The starting design is an 80-residue, three-helix minibinder set against a PilZ domain-containing protein from Gammaproteobacteria.

Target: MLESSNHRKFARMSAECEMEFYHPGTNEKGTAHSINLSAAGILFRTKEKLSQGSSLEISVKPVNPITPPLNALIEVIRVVSVEDGEYEVAATIEGIKGT

Starting binder: SKELRRMRRELKYALVREAEKAMRKILATDDEDEIDRIIDDFKRAARKLRRATKKVGGDLEEFDEQTDLLLIMIDLVALQ

In silico complex, binder last:
Amino acid sequence: MLESSNHRKFARMSAECEMEFYHPGTNEKGTAHSINLSAAGILFRTKEKLSQGSSLEISVKPVNPITPPLNALIEVIRVVSVEDGEYEVAATIEGIKGT
Amino acid sequence: SKELRRMRRELKYALVREAEKAMRKILATDDEDEIDRIIDDFKRAARKLRRATKKVGGDLEEFDEQTDLLLIMIDLVALQ
């Protein structure tokens, strides 16, 4: 959508909420933290060295259990090595409810 | 007290119900102006629920995190 939404930027969440991600086809999961999230994309940190261009399923779980988690399909666009043996990962959100 | 805990819990459920309603309405229309109105209606409902949450001693930081996540879901639905 263009800017016809009159400065309507996507809502943004910046929190230490825990995120799980799943590799397609293997049922392998990882965890991430330091999440910055909007409809435009997600930035997060993880100890796992993810690959640029890979697809993942993610689940962003809020601290209170009443709110359903955000489950989405993402595509990794950038991976940068950072402190403490971690990687900062940027990804686009391809869709939600990737069940 | 138990009454206050019940009230706080009910306000959290109400916020989820408002978000689900917004998403259903967005999925039922192709009109971009209507989608903007639906999102604005959700934001207005969330502000009312936030005031009620404050009045009953609820955790506003938790409430705001919940609201932001639900808004992101709404934004994603609106992009489809």

Helix 3 makes most of the interface. Its Leu69, Ile72, Met73 and Leu76 cover a hydrophobic surface that includes target Met13, Leu37, Leu70, Ile93 and Ile96. Helix 1 leans against a target loop at Ile66 and Pro68, while helix 2 lies beside target Arg8. All structures and binding effects described here are inferred by computation rather than observed. Substitutions and numbered positions always refer to the binder.

## Positions 73 and 75

The first variant changes methionine 73 to phenylalanine and aspartate 75 to leucine. The methionine rests on target Leu70, while the aspartate touches target Phe10 and hydrogen-bonds to the backbone of target Ala11. Under these substitutions, predicted affinity drops sharply. No reliable binding mode emerges. Leucine cannot make that hydrogen bond and the ring may be too bulky, but the effects cannot be separated.

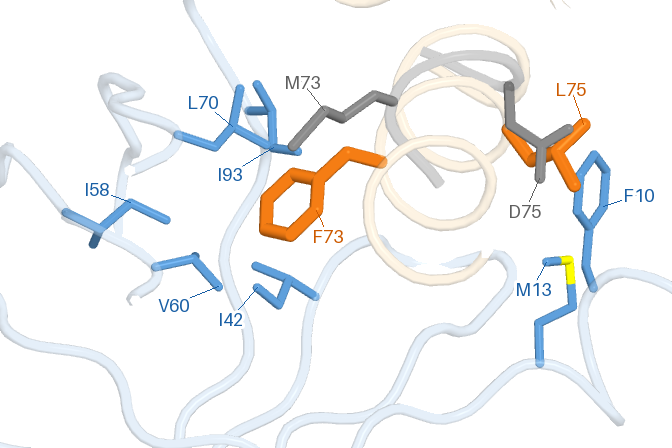
Methionine 73 to phenylalanine and aspartate 75 to leucine, with old side chains gray, new ones orange, and target residues including Phe10 and Leu70 blue. Here and below, any dashes link polar atoms that lie close in one sampled model; the text counts only contacts that most of the models share.

## Positions 62 and 65

Glutamate 62 to leucine and glutamate 65 to alanine replace side chains touching target Asn64 and Met13, respectively. Together they yield a much looser predicted binder. With no convincing placement to inspect, we can only suspect that this edge prefers long polar side chains.

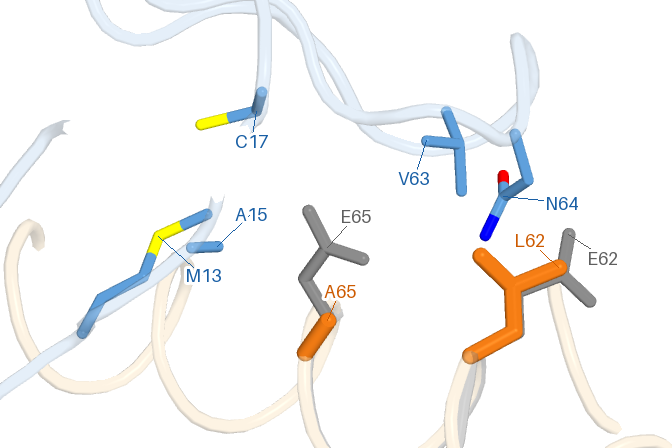
Glutamate 62 to leucine and glutamate 65 to alanine, overlaid on the earlier pose near target Met13 and Asn64.

## Positions 32 and 72

Next come glutamate 32 to arginine and isoleucine 72 to methionine. The glutamate has no consistent partner, whereas the isoleucine nestles among target Ala11, Arg12, Met13, Leu37 and Ser38. This variant is expected to bind far less avidly than the start. Its placement is uncertain, though disturbing the closely packed isoleucine seems the likelier cause.

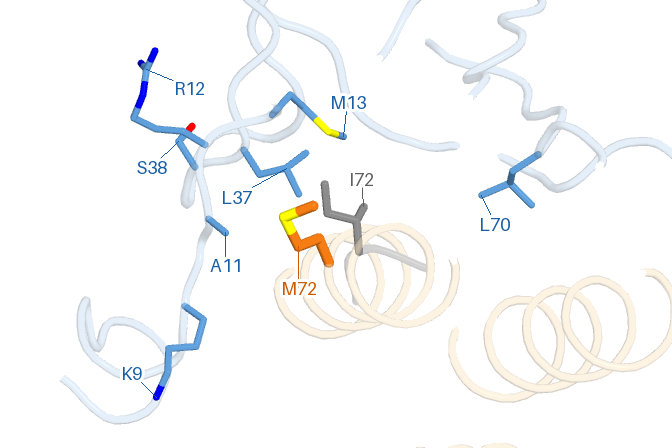
Isoleucine 72 to methionine among target Ala11, Met13, Leu37 and Ser38.

## Positions 75 and 76

Aspartate 75 to glutamate lengthens the acid beside target Phe10 and Ala11. Leucine 76 to alanine trims a side chain contacting target Ala39, Leu70, Ile93 and Ile96. Against the start, modelled binding is far weaker.

The binder shifts, bringing Glu75 onto target Leu37 and Ala76 onto target Gly41, while helix 1 loses contacts with target Ile66. Removing the leucine's hydrophobic bulk plausibly lets it slide, although that change is not isolated.

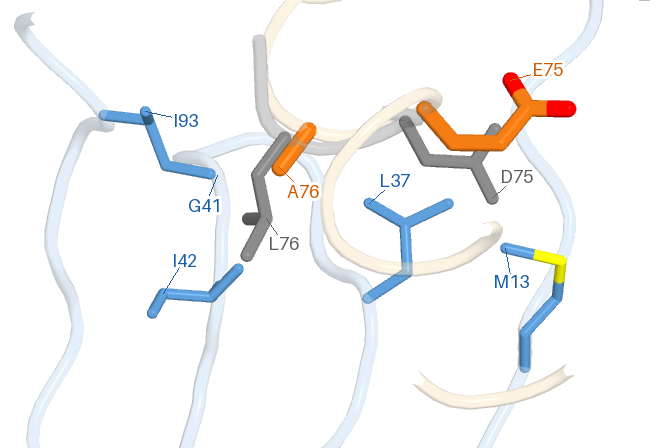
Aspartate 75 to glutamate and leucine 76 to alanine near target Leu37 and Gly41, with the old binder overlaid on the new pose.

## Positions 13 and 73

Tyrosine 13 to serine and methionine 73 to valine shorten residues lying against target Ile66 and Leu70, respectively. The predicted effect is strongly unfavorable. The binder finds no dependable placement, perhaps because two packing contacts are thinned at once.

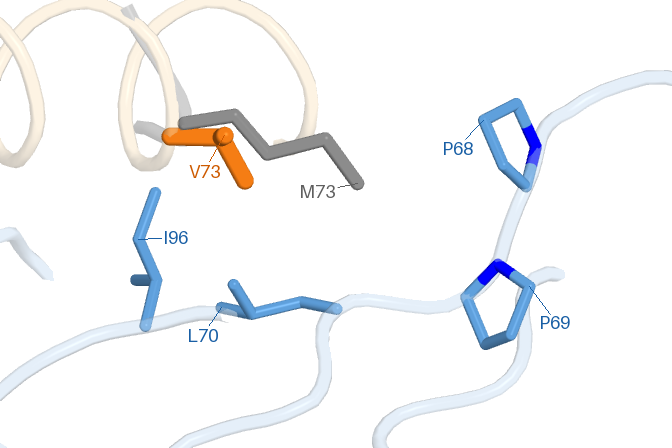
Methionine 73 to valine, overlaid on the earlier pose beside target Pro68, Leu70 and Ile96.

## Positions 62 and 71

Glutamate 62 to aspartate shortens the acid touching target Asn64, and leucine 71 to lysine replaces a contact with target Ala11. Under this pair, computed affinity falls steeply. The new contacts are unresolved, so either lost reach or a charge beside the alanine could be responsible.

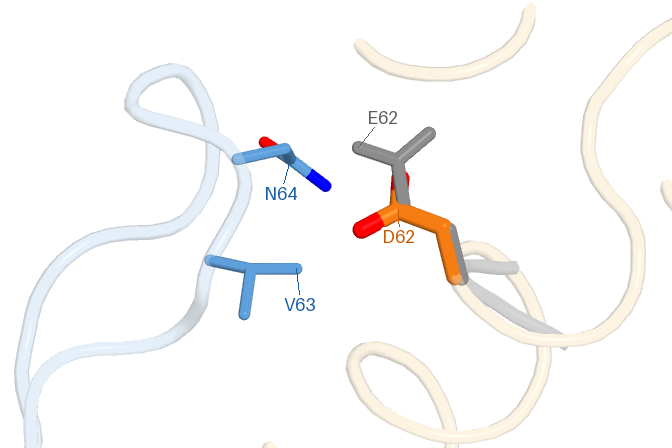
Glutamate 62 to aspartate, overlaid on the earlier pose near target Val63 and Asn64.

## Position 65

Glutamate 65 to alanine now comes alone, cutting back the side chain on target Met13. It yields a much looser predicted binder, with no trustworthy pose. This substitution is therefore damaging by itself, possibly because glutamate's methylene groups supply packing that alanine is too short to provide.

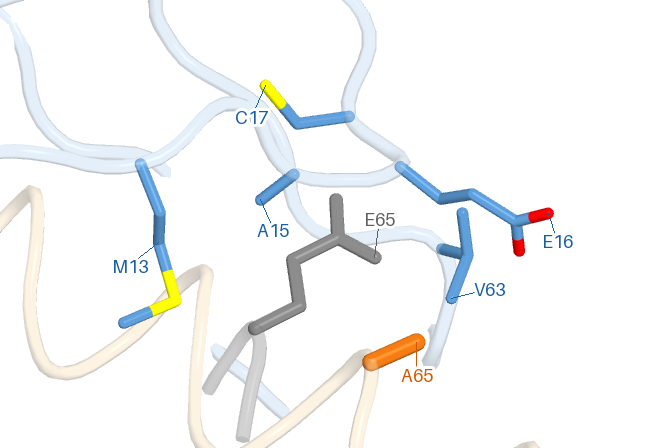
Glutamate 65 to alanine near target Met13, Ala15 and Val63.

## Positions 69 and 73

This variant takes leucine 69 to histidine and methionine 73 to glutamine. Both old residues touch target Leu70, and the leucine also meets target Met13 and Pro62. The variant is predicted to bind more avidly than the start, and both substitutions are carried forward.

Binder His69 lies against target Val60, Pro62 and Thr67 and hydrogen-bonds to the backbone of target Leu70. Binder Gln73 bonds to the backbone of target Pro68 while touching target Leu70 and Ile96. The pair probably helps by satisfying backbone polar groups while retaining packing. Elsewhere, binder Glu32 gains a salt bridge to target Arg8, and binder Glu62 a hydrogen bond to target Asn64.

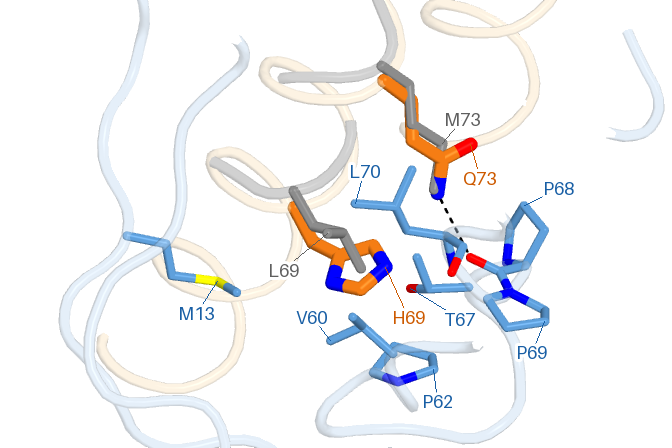
Leucine 69 to histidine and methionine 73 to glutamine beside target Pro62, Thr67, Pro68 and Leu70.

## Position 68

Aspartate 68 to lysine reverses the charge of a residue now touching target Met13. Compared with the best design so far, predicted binding is about the same, and the aspartate stays. The lysine only grazes target Ala11 and Arg12, suggesting that the sign of the charge matters little here.

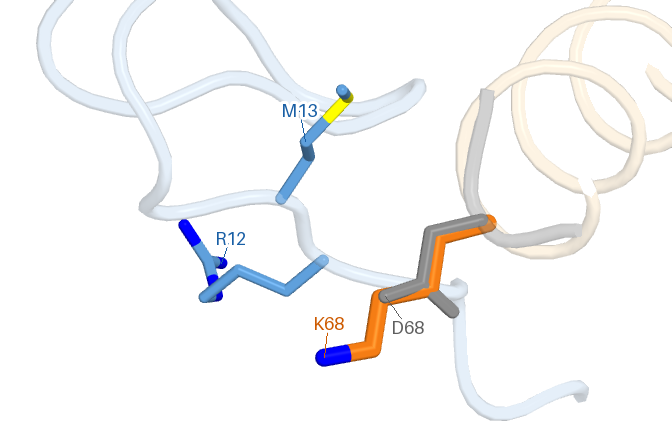
Aspartate 68 to lysine near target Arg12 and Met13.

## Positions 33 and 76

Aspartate 33 to glutamate alters a residue without a regular partner, while leucine 76 to phenylalanine enlarges the one on target Ala39, Leu70, Ile93 and Ile96. The computed effect is neutral, and neither is kept. Binder Glu33 remains unengaged, and the ring lies along the target from Ile93 to Ile96, apparently trading one set of contacts for another.

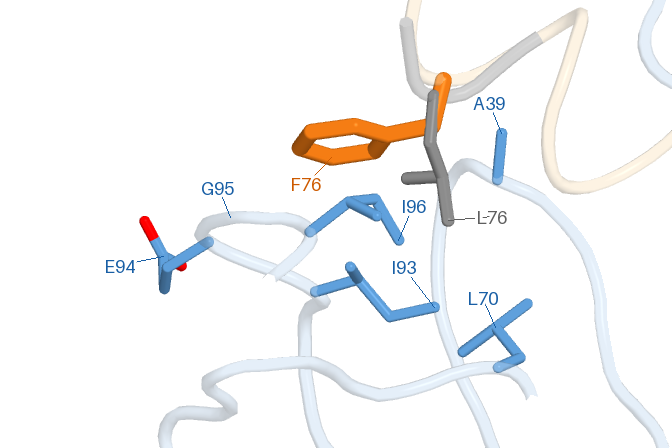
Leucine 76 to phenylalanine among target Ala39, Leu70, Ile93 and Ile96.

## Position 62

Glutamate 62 to threonine replaces a side chain that touches target Val63 and hydrogen-bonds to target Asn64. Under this substitution, predicted affinity goes down, so the glutamate stays. Threonine makes no lasting contact and is probably too short to reach the loop.

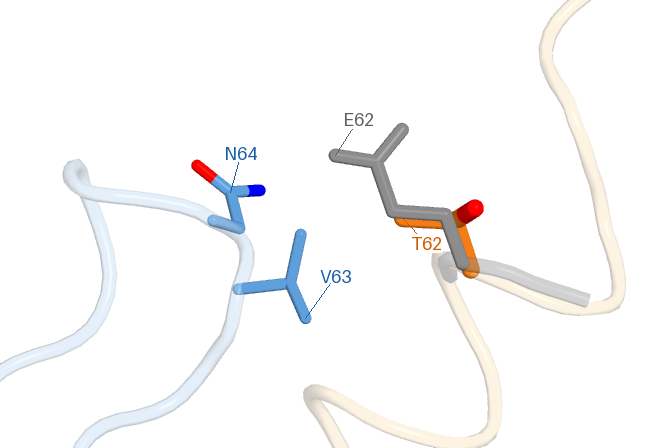
Glutamate 62 to threonine near target Val63 and Asn64.

## Position 69

Histidine 69 to phenylalanine swaps the ring that touches target Val60, Pro62 and Thr67 and bonds to the target's Leu70 backbone. It yields a tighter predicted binder, which becomes the best design so far. Phenylalanine keeps those three packing partners and adds target Met13, Leu37, Pro69 and Leu70. Broader nonpolar contact seems to outweigh the lost hydrogen bond.

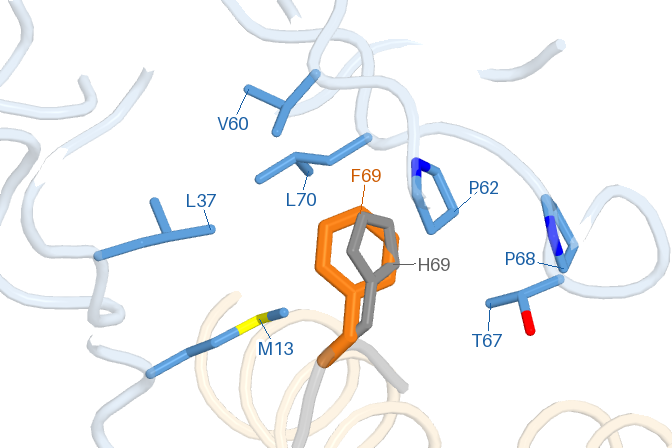
Histidine 69 to phenylalanine among target Met13, Leu37, Val60, Pro62 and Leu70.

## Positions 65 and 68

Glutamate 65 to glutamine accompanies aspartate 68 to lysine. The glutamate currently rests on target Ala15, and the aspartate just brushes target Ala11 and Arg12. The variant is expected to bind about as well as the best design so far and is set aside. Both new residues make only glancing contacts, and neither negative charge appears essential.

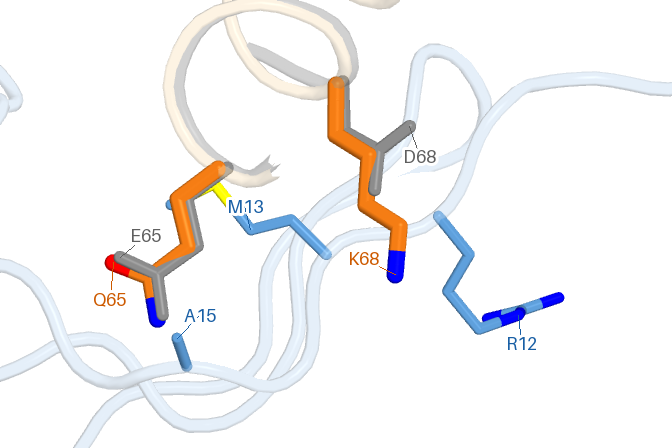
Glutamate 65 to glutamine and aspartate 68 to lysine near target Arg12, Met13 and Ala15.

## Positions 75 and 80

Aspartate 75 to glutamate returns, now with glutamine 80 to arginine. The aspartate engages target Phe10 and Ala11, while the glutamine skims target Ile96. Against the best design so far, modelled binding is essentially unchanged, and neither is adopted.

Binder Glu75 preserves both the packing and the backbone hydrogen bond, and Arg80 finds no steady partner. This tolerance points to alanine at 76 as the likelier cause of the earlier shifted pose.

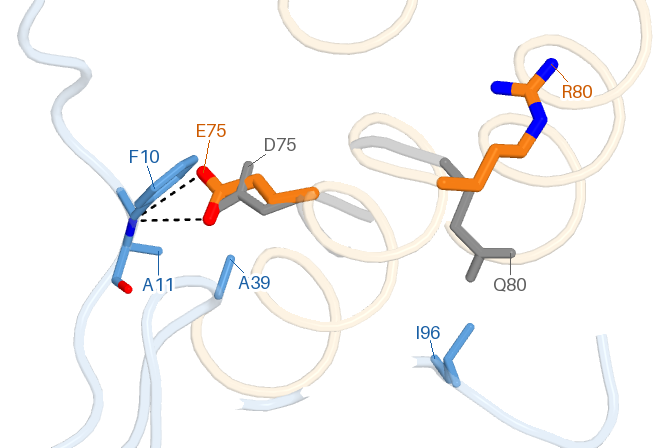
Aspartate 75 to glutamate and glutamine 80 to arginine near target Phe10, Ala11 and Ile96.

## Positions 32 and 72 again

Glutamate 32 to asparagine changes a residue with no stable contact in this design. Isoleucine 72 to valine trims the one among target Ala11, Arg12, Met13, Leu37 and Ser38. The predicted effect is neutral, and neither is retained. Valine still meets target Ala11, Leu37 and Ser38, while binder Glu65 and Asp68 pick up target Met13, perhaps compensating for the smaller side chain.

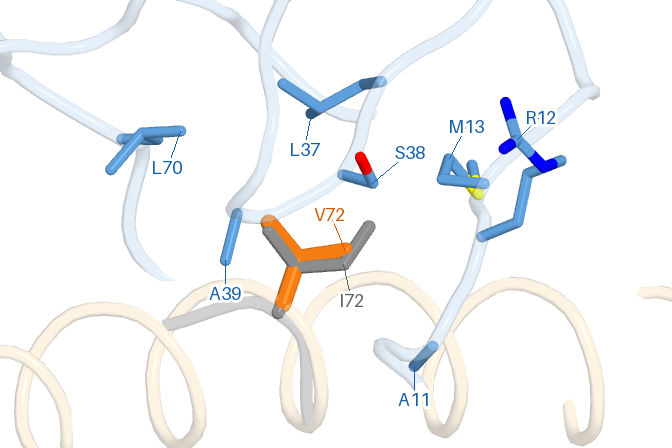
Isoleucine 72 to valine among target Ala11, Met13, Leu37 and Ser38.

## Positions 68 and 69

Aspartate 68 to threonine is paired with phenylalanine 69 to histidine. The aspartate scarcely reaches target Ala11 and Arg12, while the phenylalanine packs broadly, including against target Met13, Leu37 and Leu70. Under these substitutions, predicted affinity goes up, and both are kept.

Binder Thr68 settles on target Met13. Binder His69 touches target Pro62, Thr67, Pro69 and Leu70, now bonding to the backbone of target Pro68, and binder Glu62 regains its bond to target Asn64. Since phenylalanine outperforms histidine beside binder Asp68, threonine may supply packing that complements the histidine, but it is never tested alone.

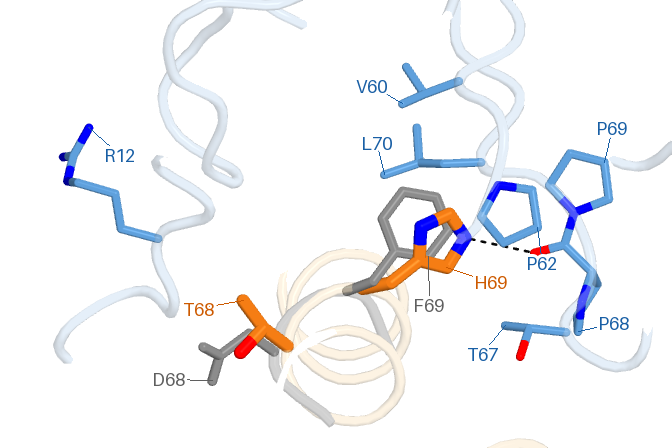
Aspartate 68 to threonine and phenylalanine 69 to histidine near target Pro62, Thr67, Pro68 and Leu70.

## What this target wants

The best design overall carries aspartate 68 to threonine, leucine 69 to histidine and methionine 73 to glutamine. It is predicted to bind far better than the start, with a confidently modelled interface.

Final binder: SKELRRMRRELKYALVREAEKAMRKILATDDEDEIDRIIDDFKRAARKLRRATKKVGGDLEEFDEQTTHLLIQIDLVALQ

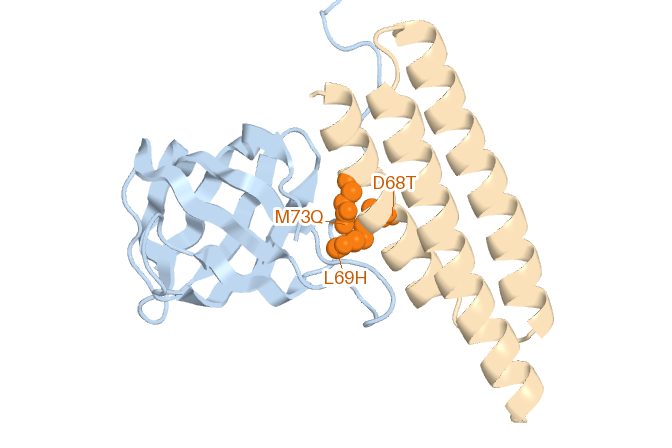
The final complex, with the target pale blue, the binder pale orange and side chains that differ from the start as orange spheres.

The predictions favor a helix that combines hydrophobic packing with hydrogen bonds to the target's backbone. Position 72 suits a beta-branched residue, isoleucine or valine, against target Leu37 and Ser38. Position 76 suits leucine or phenylalanine against target Ile93 and Ile96. Position 69 favors a ring, with histidine beside threonine 68 faring best. That histidine and glutamine 73 bond to the target backbone around Pro68, while either acid at 75 bonds to the backbone of target Ala11.

At the edges, the predictions favor reach: glutamate at 62, and glutamate or glutamine at 65. Helix 1 cradles target Ile66, and acids at 32 and 36 pair with target Arg8, though the value of those salt bridges is not isolated.

The clearest things to avoid are threonine at 62 and alanine at 65, each of which weakens predicted binding by itself. Lysine at 71, methionine at 72, phenylalanine or valine at 73, leucine at 75 and alanine at 76 are also suspect, though only on the evidence of paired substitutions.